Mutations in a nanobody against yeast Ure2

The target is the GST N-terminal domain of the Saccharomyces cerevisiae transcriptional regulator Ure2: EGYTLFSHRSAPNGFKVAIVLSELGFHYNTIFLDFNLGEHRAPEFVSVNPNARVPALIDHGMDNLSIWESGAILLHLVNKYYKET

The starting nanobody, numbered sequentially along its chain: DVQLVESGGGLVQAGGSLRLSCAASGFTSSGYSLYWGRQAPGKGREWVSGISSNGDRTAYASSVKGRFTISRDNAKNTLYLQMNNLKPEDTALYYCARFGFIITPGYVTRLYHWGQGTQVTVSS

Every structure here is predicted, and every verdict on binding is computed from those structures rather than measured.

1. Does isoleucine in place of Val108, in the binder's CDR3, help or harm binding? Neither, really, according to the prediction. Val108 rests against the target's Thr4, Phe6 and Ile31, and isoleucine offers similar branched, nonpolar chemistry with an extra carbon. The mutant cannot be placed reliably on the target, so whether it keeps those contacts is unknown. The starting design remains the parent, the design on which the next mutation is made.

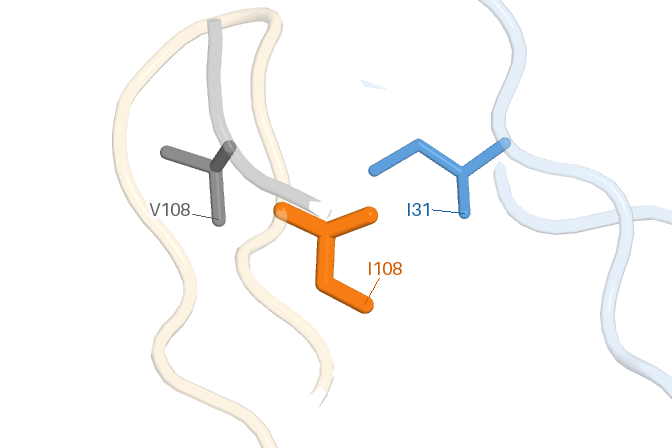
Isoleucine (orange) in place of Val108 (gray), with the target's Ile31 in blue and the old binder laid onto the new pose. Here and below, any dashes link polar atoms that lie close in one sampled model; the text follows the consensus of the predictions, so the two can differ.

2. Any binding penalty from tryptophan in place of Ile51, in the binder's CDR2? Yes, a penalty is predicted. Ile51 only grazes the target's Leu37, so it has little direct contact to lose. The much larger ring may disturb the nanobody's own packing beneath CDR2, but without a trustworthy model of the mutant complex that is a guess. The parent keeps Ile51.

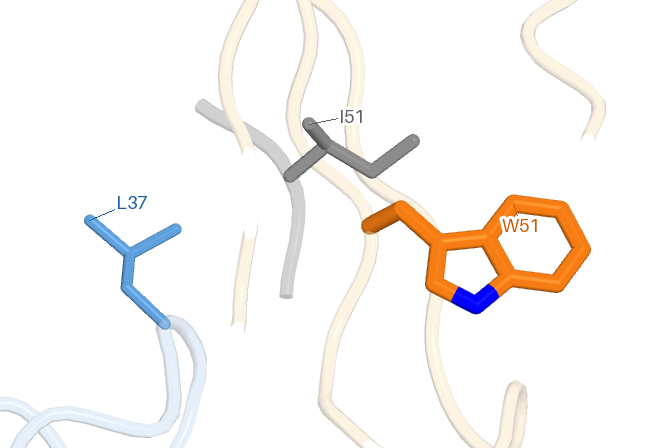
Tryptophan in place of Ile51, shown with the target's Leu37.

3. Should I expect alanine in place of Ser33, in the binder's CDR1, to leave binding intact or change it? Expect it to stay about the same. Ser33 forms a hydrogen bond to the backbone of the target's Leu37, which alanine's methyl group cannot do. That suggests the bond is dispensable, although the mutant's position on the target is uncertain. Ser33 stays.

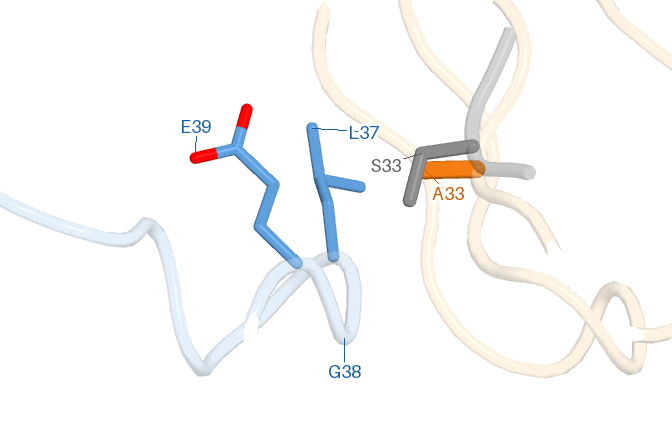
Alanine in place of Ser33, with the target's Leu37, Gly38 and Glu39.

4. How would leucine in place of Phe101, in the binder's CDR3, change the interaction? It is predicted to strengthen it. Phe101 lies against the target's Phe6 and the helix residues Glu44 and Phe45, while leucine keeps only the helix contacts. Elsewhere, the binder's Phe99 reaches the target's Ala42, and its Pro105 backbone gains a hydrogen bond to the target's His60. In exchange, binder Tyr32 loses its hydrogen bond to Glu44, and binder Ile103 leaves target Ile58. A smaller nonpolar side chain may let the loop settle more comfortably. This mutant becomes the parent.

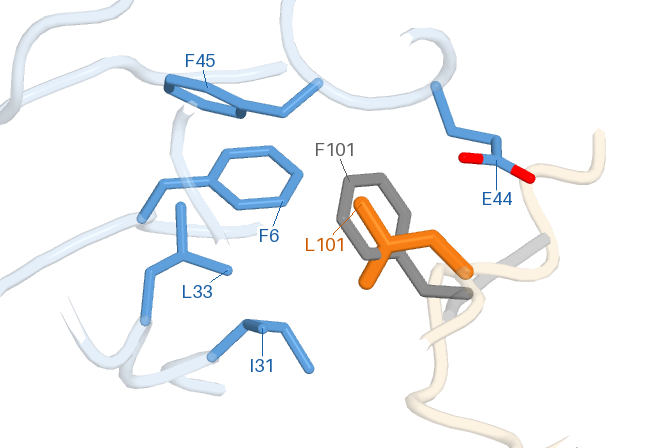
Leucine in place of Phe101, with the target's Phe6, Ile31, Leu33, Glu44 and Phe45.

5. Would you expect tyrosine in place of Ser52, in the binder's CDR2, to destabilise the complex? Yes, the modelled complex is likely destabilised. Ser52 sits against the target's Leu37. Tyrosine instead reaches the target's Gly38, His40 and Arg41 and hydrogen-bonds to its Phe35 backbone. Other contacts appear too, including a salt bridge from binder Asp56 to Arg41. However, the binder loses the hydrogen bond from Tyr35 to target Glu39, along with the packing of Arg57 and Ala59 against target Asn36 and Leu37. The bulky ring seems to buy new contacts at the cost of a better arrangement, and Ser52 stays.

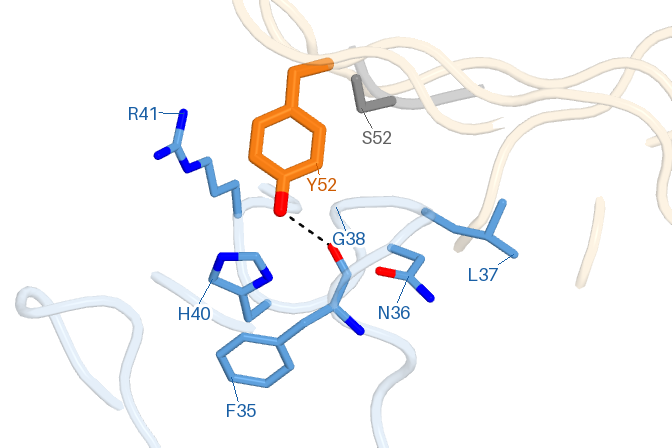
Tyrosine in place of Ser52, with the target's Phe35, Asn36, Leu37, Gly38, His40 and Arg41.

6. Plainly, does lysine in place of Gly31, in the binder's CDR1, help or harm? Neither, as far as the prediction goes. Gly31 skims the target's Arg41, Ala42 and Pro43, and lysine makes fuller contact with Pro43. The binder's Tyr32 regains its hydrogen bond to target Glu44, while its Ser33 trades the hydrogen bond to target Leu37 for simple packing. There appears to be room here for a long side chain but little reward, so the parent is unchanged.

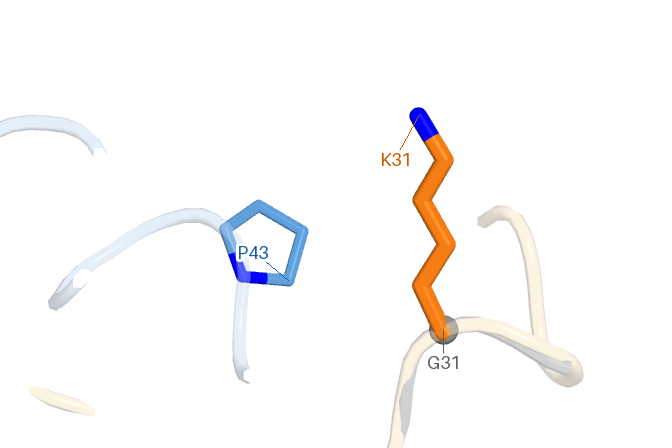
Lysine in place of Gly31, shown with the target's Pro43.

7. Any binding penalty from leucine in place of Ala59, in the binder's CDR2? None is predicted, and no bonus either. Both side chains touch the target's Leu37. With leucine, the binder's Tyr32 hydrogen-bonds to target Glu44 and its Ile103 packs there too. Meanwhile binder Arg57 leaves target Asn36, and binder Ser33 again swaps its hydrogen bond for packing. These shifts may simply cancel. Ala59 stays.

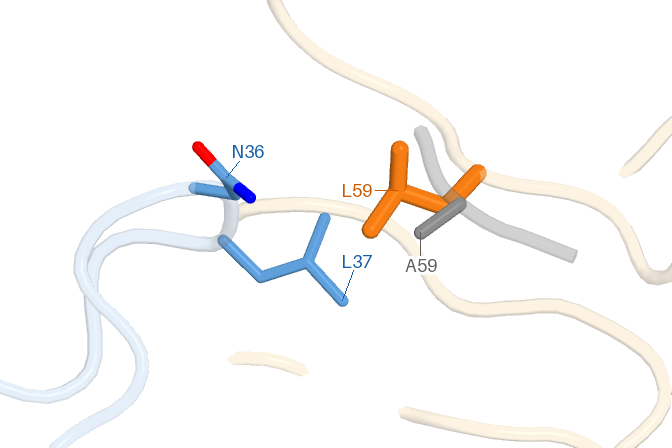
Leucine in place of Ala59, with the target's Asn36 and Leu37.

8. Should I expect serine in place of Tyr107, in the binder's CDR3, to leave binding intact or change it? Expect a change for the better. Either residue only brushes the target's His60. The binder's Tyr32 recovers its hydrogen bond to target Glu44, while its Pro105 backbone loses the one to His60. The Tyr32 bond also returns in the previous two mutants without benefit, so the contacts do not readily explain the gain. Perhaps a small polar residue suits the loop's shape better than a large ring. This mutant becomes the parent, carrying Leu101 and Ser107.

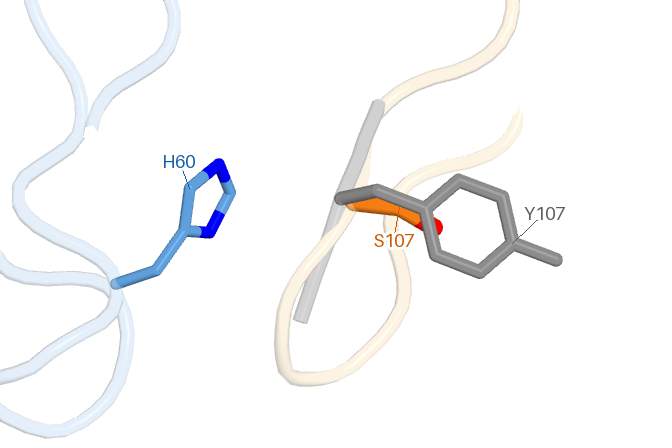
Serine in place of Tyr107, shown with the target's His60.

9. How would aspartate in place of the binder's Gly31 change the interaction? By the prediction, it likely wouldn't. Like lysine, aspartate turns a glancing CDR1 contact into packing against the target's Pro43. The binder's Ser33 and Arg57 lose their hydrogen bonds to target Leu37 and Asn36, and Leu37 now lies against Ser33 instead of binder Ala59. With opposite charges both tolerated, charge seems to matter little at position 31. The parent keeps glycine.

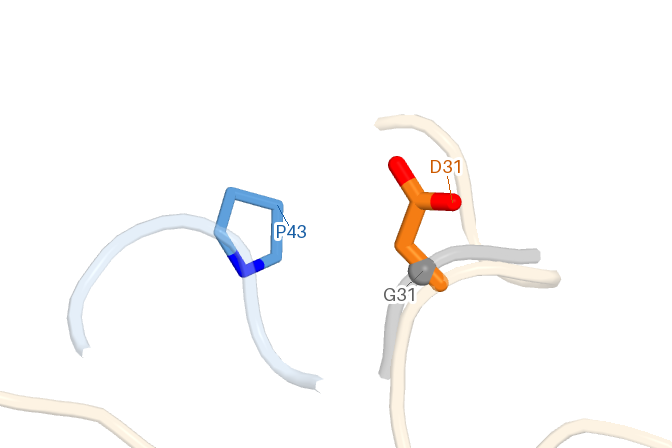
Aspartate in place of Gly31, shown with the target's Pro43.

10. Would you expect methionine in place of the binder's Ala59 to destabilise the complex? No, its predicted stability stays about the same. Methionine meets the target's Leu37, just as alanine and leucine do. The binder's Arg57 moves its hydrogen bond to the backbone of target Asn36, and its Ser33 packs against Leu37 instead of bonding to it. Alanine apparently supplies all the nonpolar contact this CDR2 position needs, and it is retained.

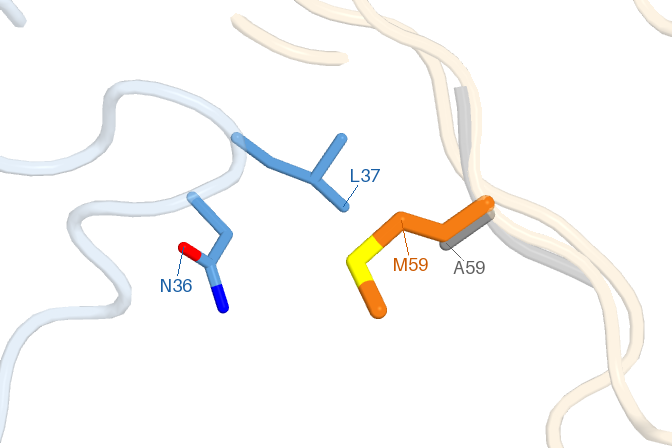
Methionine in place of Ala59, with the target's Asn36 and Leu37.

11. Does histidine in place of Gly106, in the binder's CDR3, help or harm binding? It helps, in the prediction. Glycine is only just in reach of the target's His60 and Asn64, and histidine only just in reach of His60, so the contacts offer no explanation. One possibility is that replacing flexible glycine steadies the loop. This mutant becomes the parent, adding His106 to Leu101 and Ser107.

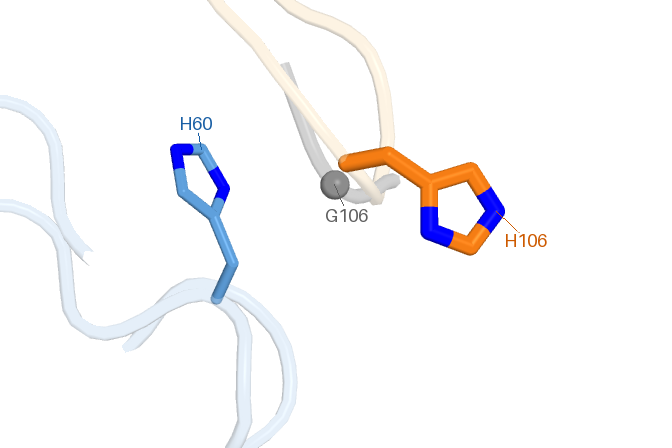
Histidine in place of Gly106, shown with the target's His60.

12. Any binding penalty from proline in place of the binder's Ser33? None is computed, nor any bonus. The hydrogen bond from CDR1 to the target's Leu37 backbone disappears, and the proline ring lies against the target's Leu37, Gly38 and Glu39. That packing may compensate, or, as alanine also suggests, the bond may be worth little. The parent keeps Ser33.

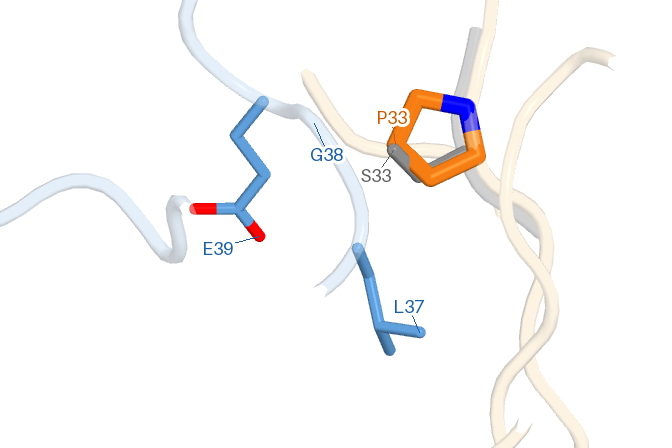
Proline in place of Ser33, with the target's Leu37, Gly38 and Glu39.

13. Should I expect histidine in place of the binder's Leu101 to leave binding intact or change it? Expect a large change for the worse. Leucine holds CDR3 against the target's Glu44 and Phe45, whereas the histidine mutant finds no dependable placement. Since even the larger phenylalanine can occupy this site, histidine's polarity is a likelier problem than its size. Leu101 stays.

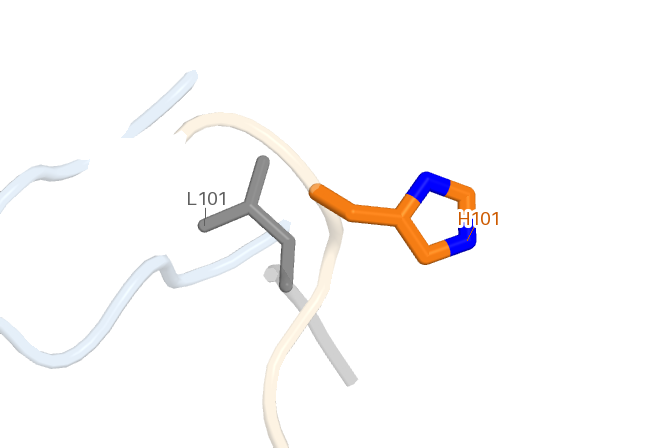
Histidine in place of Leu101, with the old binder laid onto the new pose and no target residue drawn.

14. How would serine in place of the binder's His106 change the interaction? It is predicted to make little difference. Serine, like histidine, has only a fringe contact with the target's His60. The imidazole ring therefore seems unnecessary, which fits the idea that this CDR3 position benefits from the loss of glycine's flexibility. The parent keeps His106.

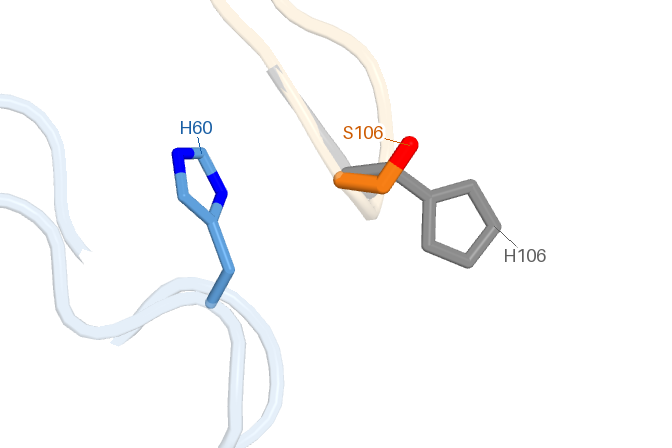
Serine in place of His106, shown with the target's His60.

15. Would you expect glycine in place of the binder's Ser107 to destabilise the complex? Yes, the complex is predicted to be less stable. Both residues only graze the target's Thr4 and His60, but with glycine the binder's neighbouring Val108 loses contact with target Ile31. Serine thus outranks both tyrosine and glycine, perhaps because the first is too bulky and the second leaves CDR3 too loose. Ser107 stays.

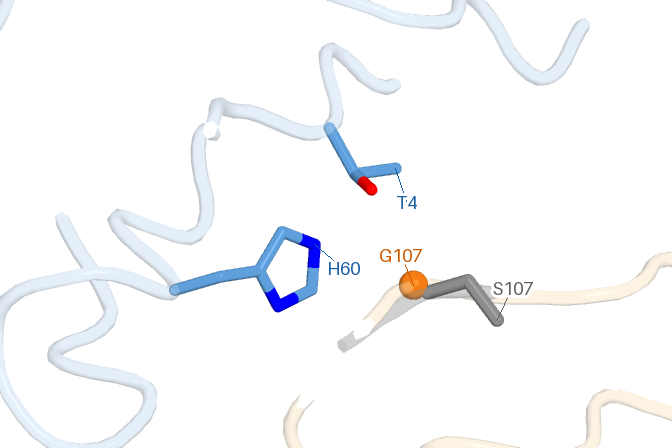
Glycine in place of Ser107, with the target's Thr4 and His60.

16. Plainly, does arginine in place of Phe99, in the binder's CDR3, help or harm? It harms predicted binding, and badly. Phe99 nestles against the target's Leu33, Glu39 and Ala42, and arginine replaces that packing with salt bridges to the target's Asp34 and Glu39. New hydrogen bonds form elsewhere, but binder Tyr32 leaves target Ala42 and Pro43, and binder Tyr35 loses its bond to Glu39. The binder's Arg57 also comes close to the like-charged target Arg41. Charge pairing appears a poor substitute for the ring's nonpolar fit, and Phe99 stays.

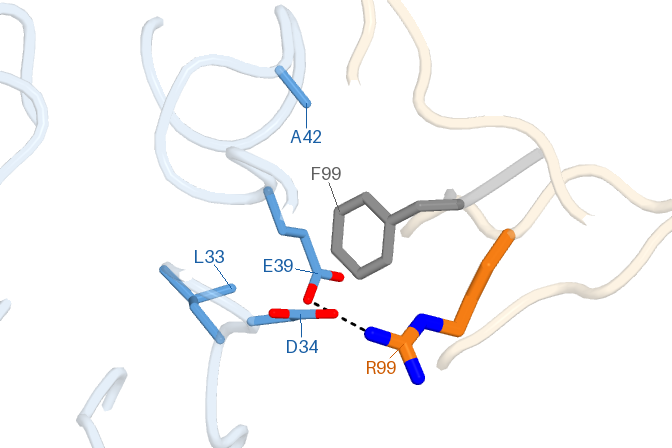
Arginine in place of Phe99, with the target's Leu33, Asp34, Glu39 and Ala42.

17. Any binding penalty from leucine in place of Arg57, in the binder's CDR2? Yes, the prediction shows a penalty. Arginine both lies against the target's Asn36 and hydrogen-bonds to it, while leucine keeps only the packing. The binder's Ser52 and Ala59 also part from target Leu37, and its Tyr32 from target Ala42. New contacts, including a hydrogen bond from binder Asn54 to target Arg41, do not make up the difference. Arginine's polar tip may help hold CDR2 on this target loop, and it is kept.

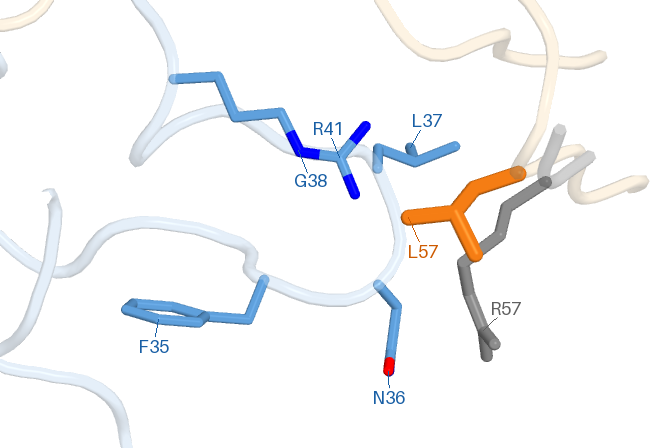
Leucine in place of Arg57, with the target's Phe35, Asn36, Leu37, Gly38 and Arg41.

The best design overall has leucine in place of Phe101, histidine in place of Gly106 and serine in place of Tyr107. Its predicted binding is far better than that of the starting design, and its interface is modelled with moderate confidence.

Its sequence is: DVQLVESGGGLVQAGGSLRLSCAASGFTSSGYSLYWGRQAPGKGREWVSGISSNGDRTAYASSVKGRFTISRDNAKNTLYLQMNNLKPEDTALYYCARFGLIITPHSVTRLYHWGQGTQVTVSS

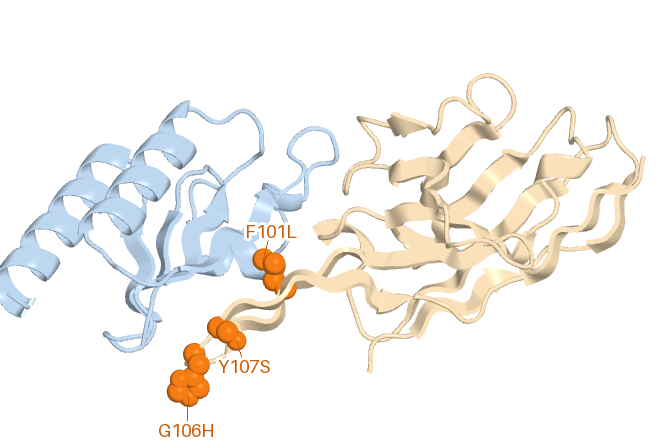
The whole final complex, with the target in pale blue, the binder in pale orange and the side chains that differ from the start as orange spheres.

What does this target want from a binder? The predictions favor nonpolar packing from CDR3, with Phe99 against the target's Leu33, Glu39 and Ala42, and a medium-sized Leu101 against the target's Glu44 and Phe45. Binder Val108 covers the target's strand residues Thr4, Phe6 and Ile31. In the best model, target Glu44 pairs with the binder's Tyr32 and Arg98, and target Glu39 with its Tyr35 and Arg110, though no mutant tests those binder positions. Along the target's Asn36 and Leu37 loop, the predictions favor a small residue at binder position 52 and a long, hydrogen-bonding one at 57. At the edge of the interface they prefer histidine or serine at binder position 106 and serine at 107, possibly for the sake of loop shape.

Binder positions 31, 33 and 59 accept the substitutions tried without predicted gain. The predictions argue most strongly against arginine at 99 and histidine at 101, and also against large aromatics at 51, 52 and 107, leucine at 57, and glycine at 106 or 107.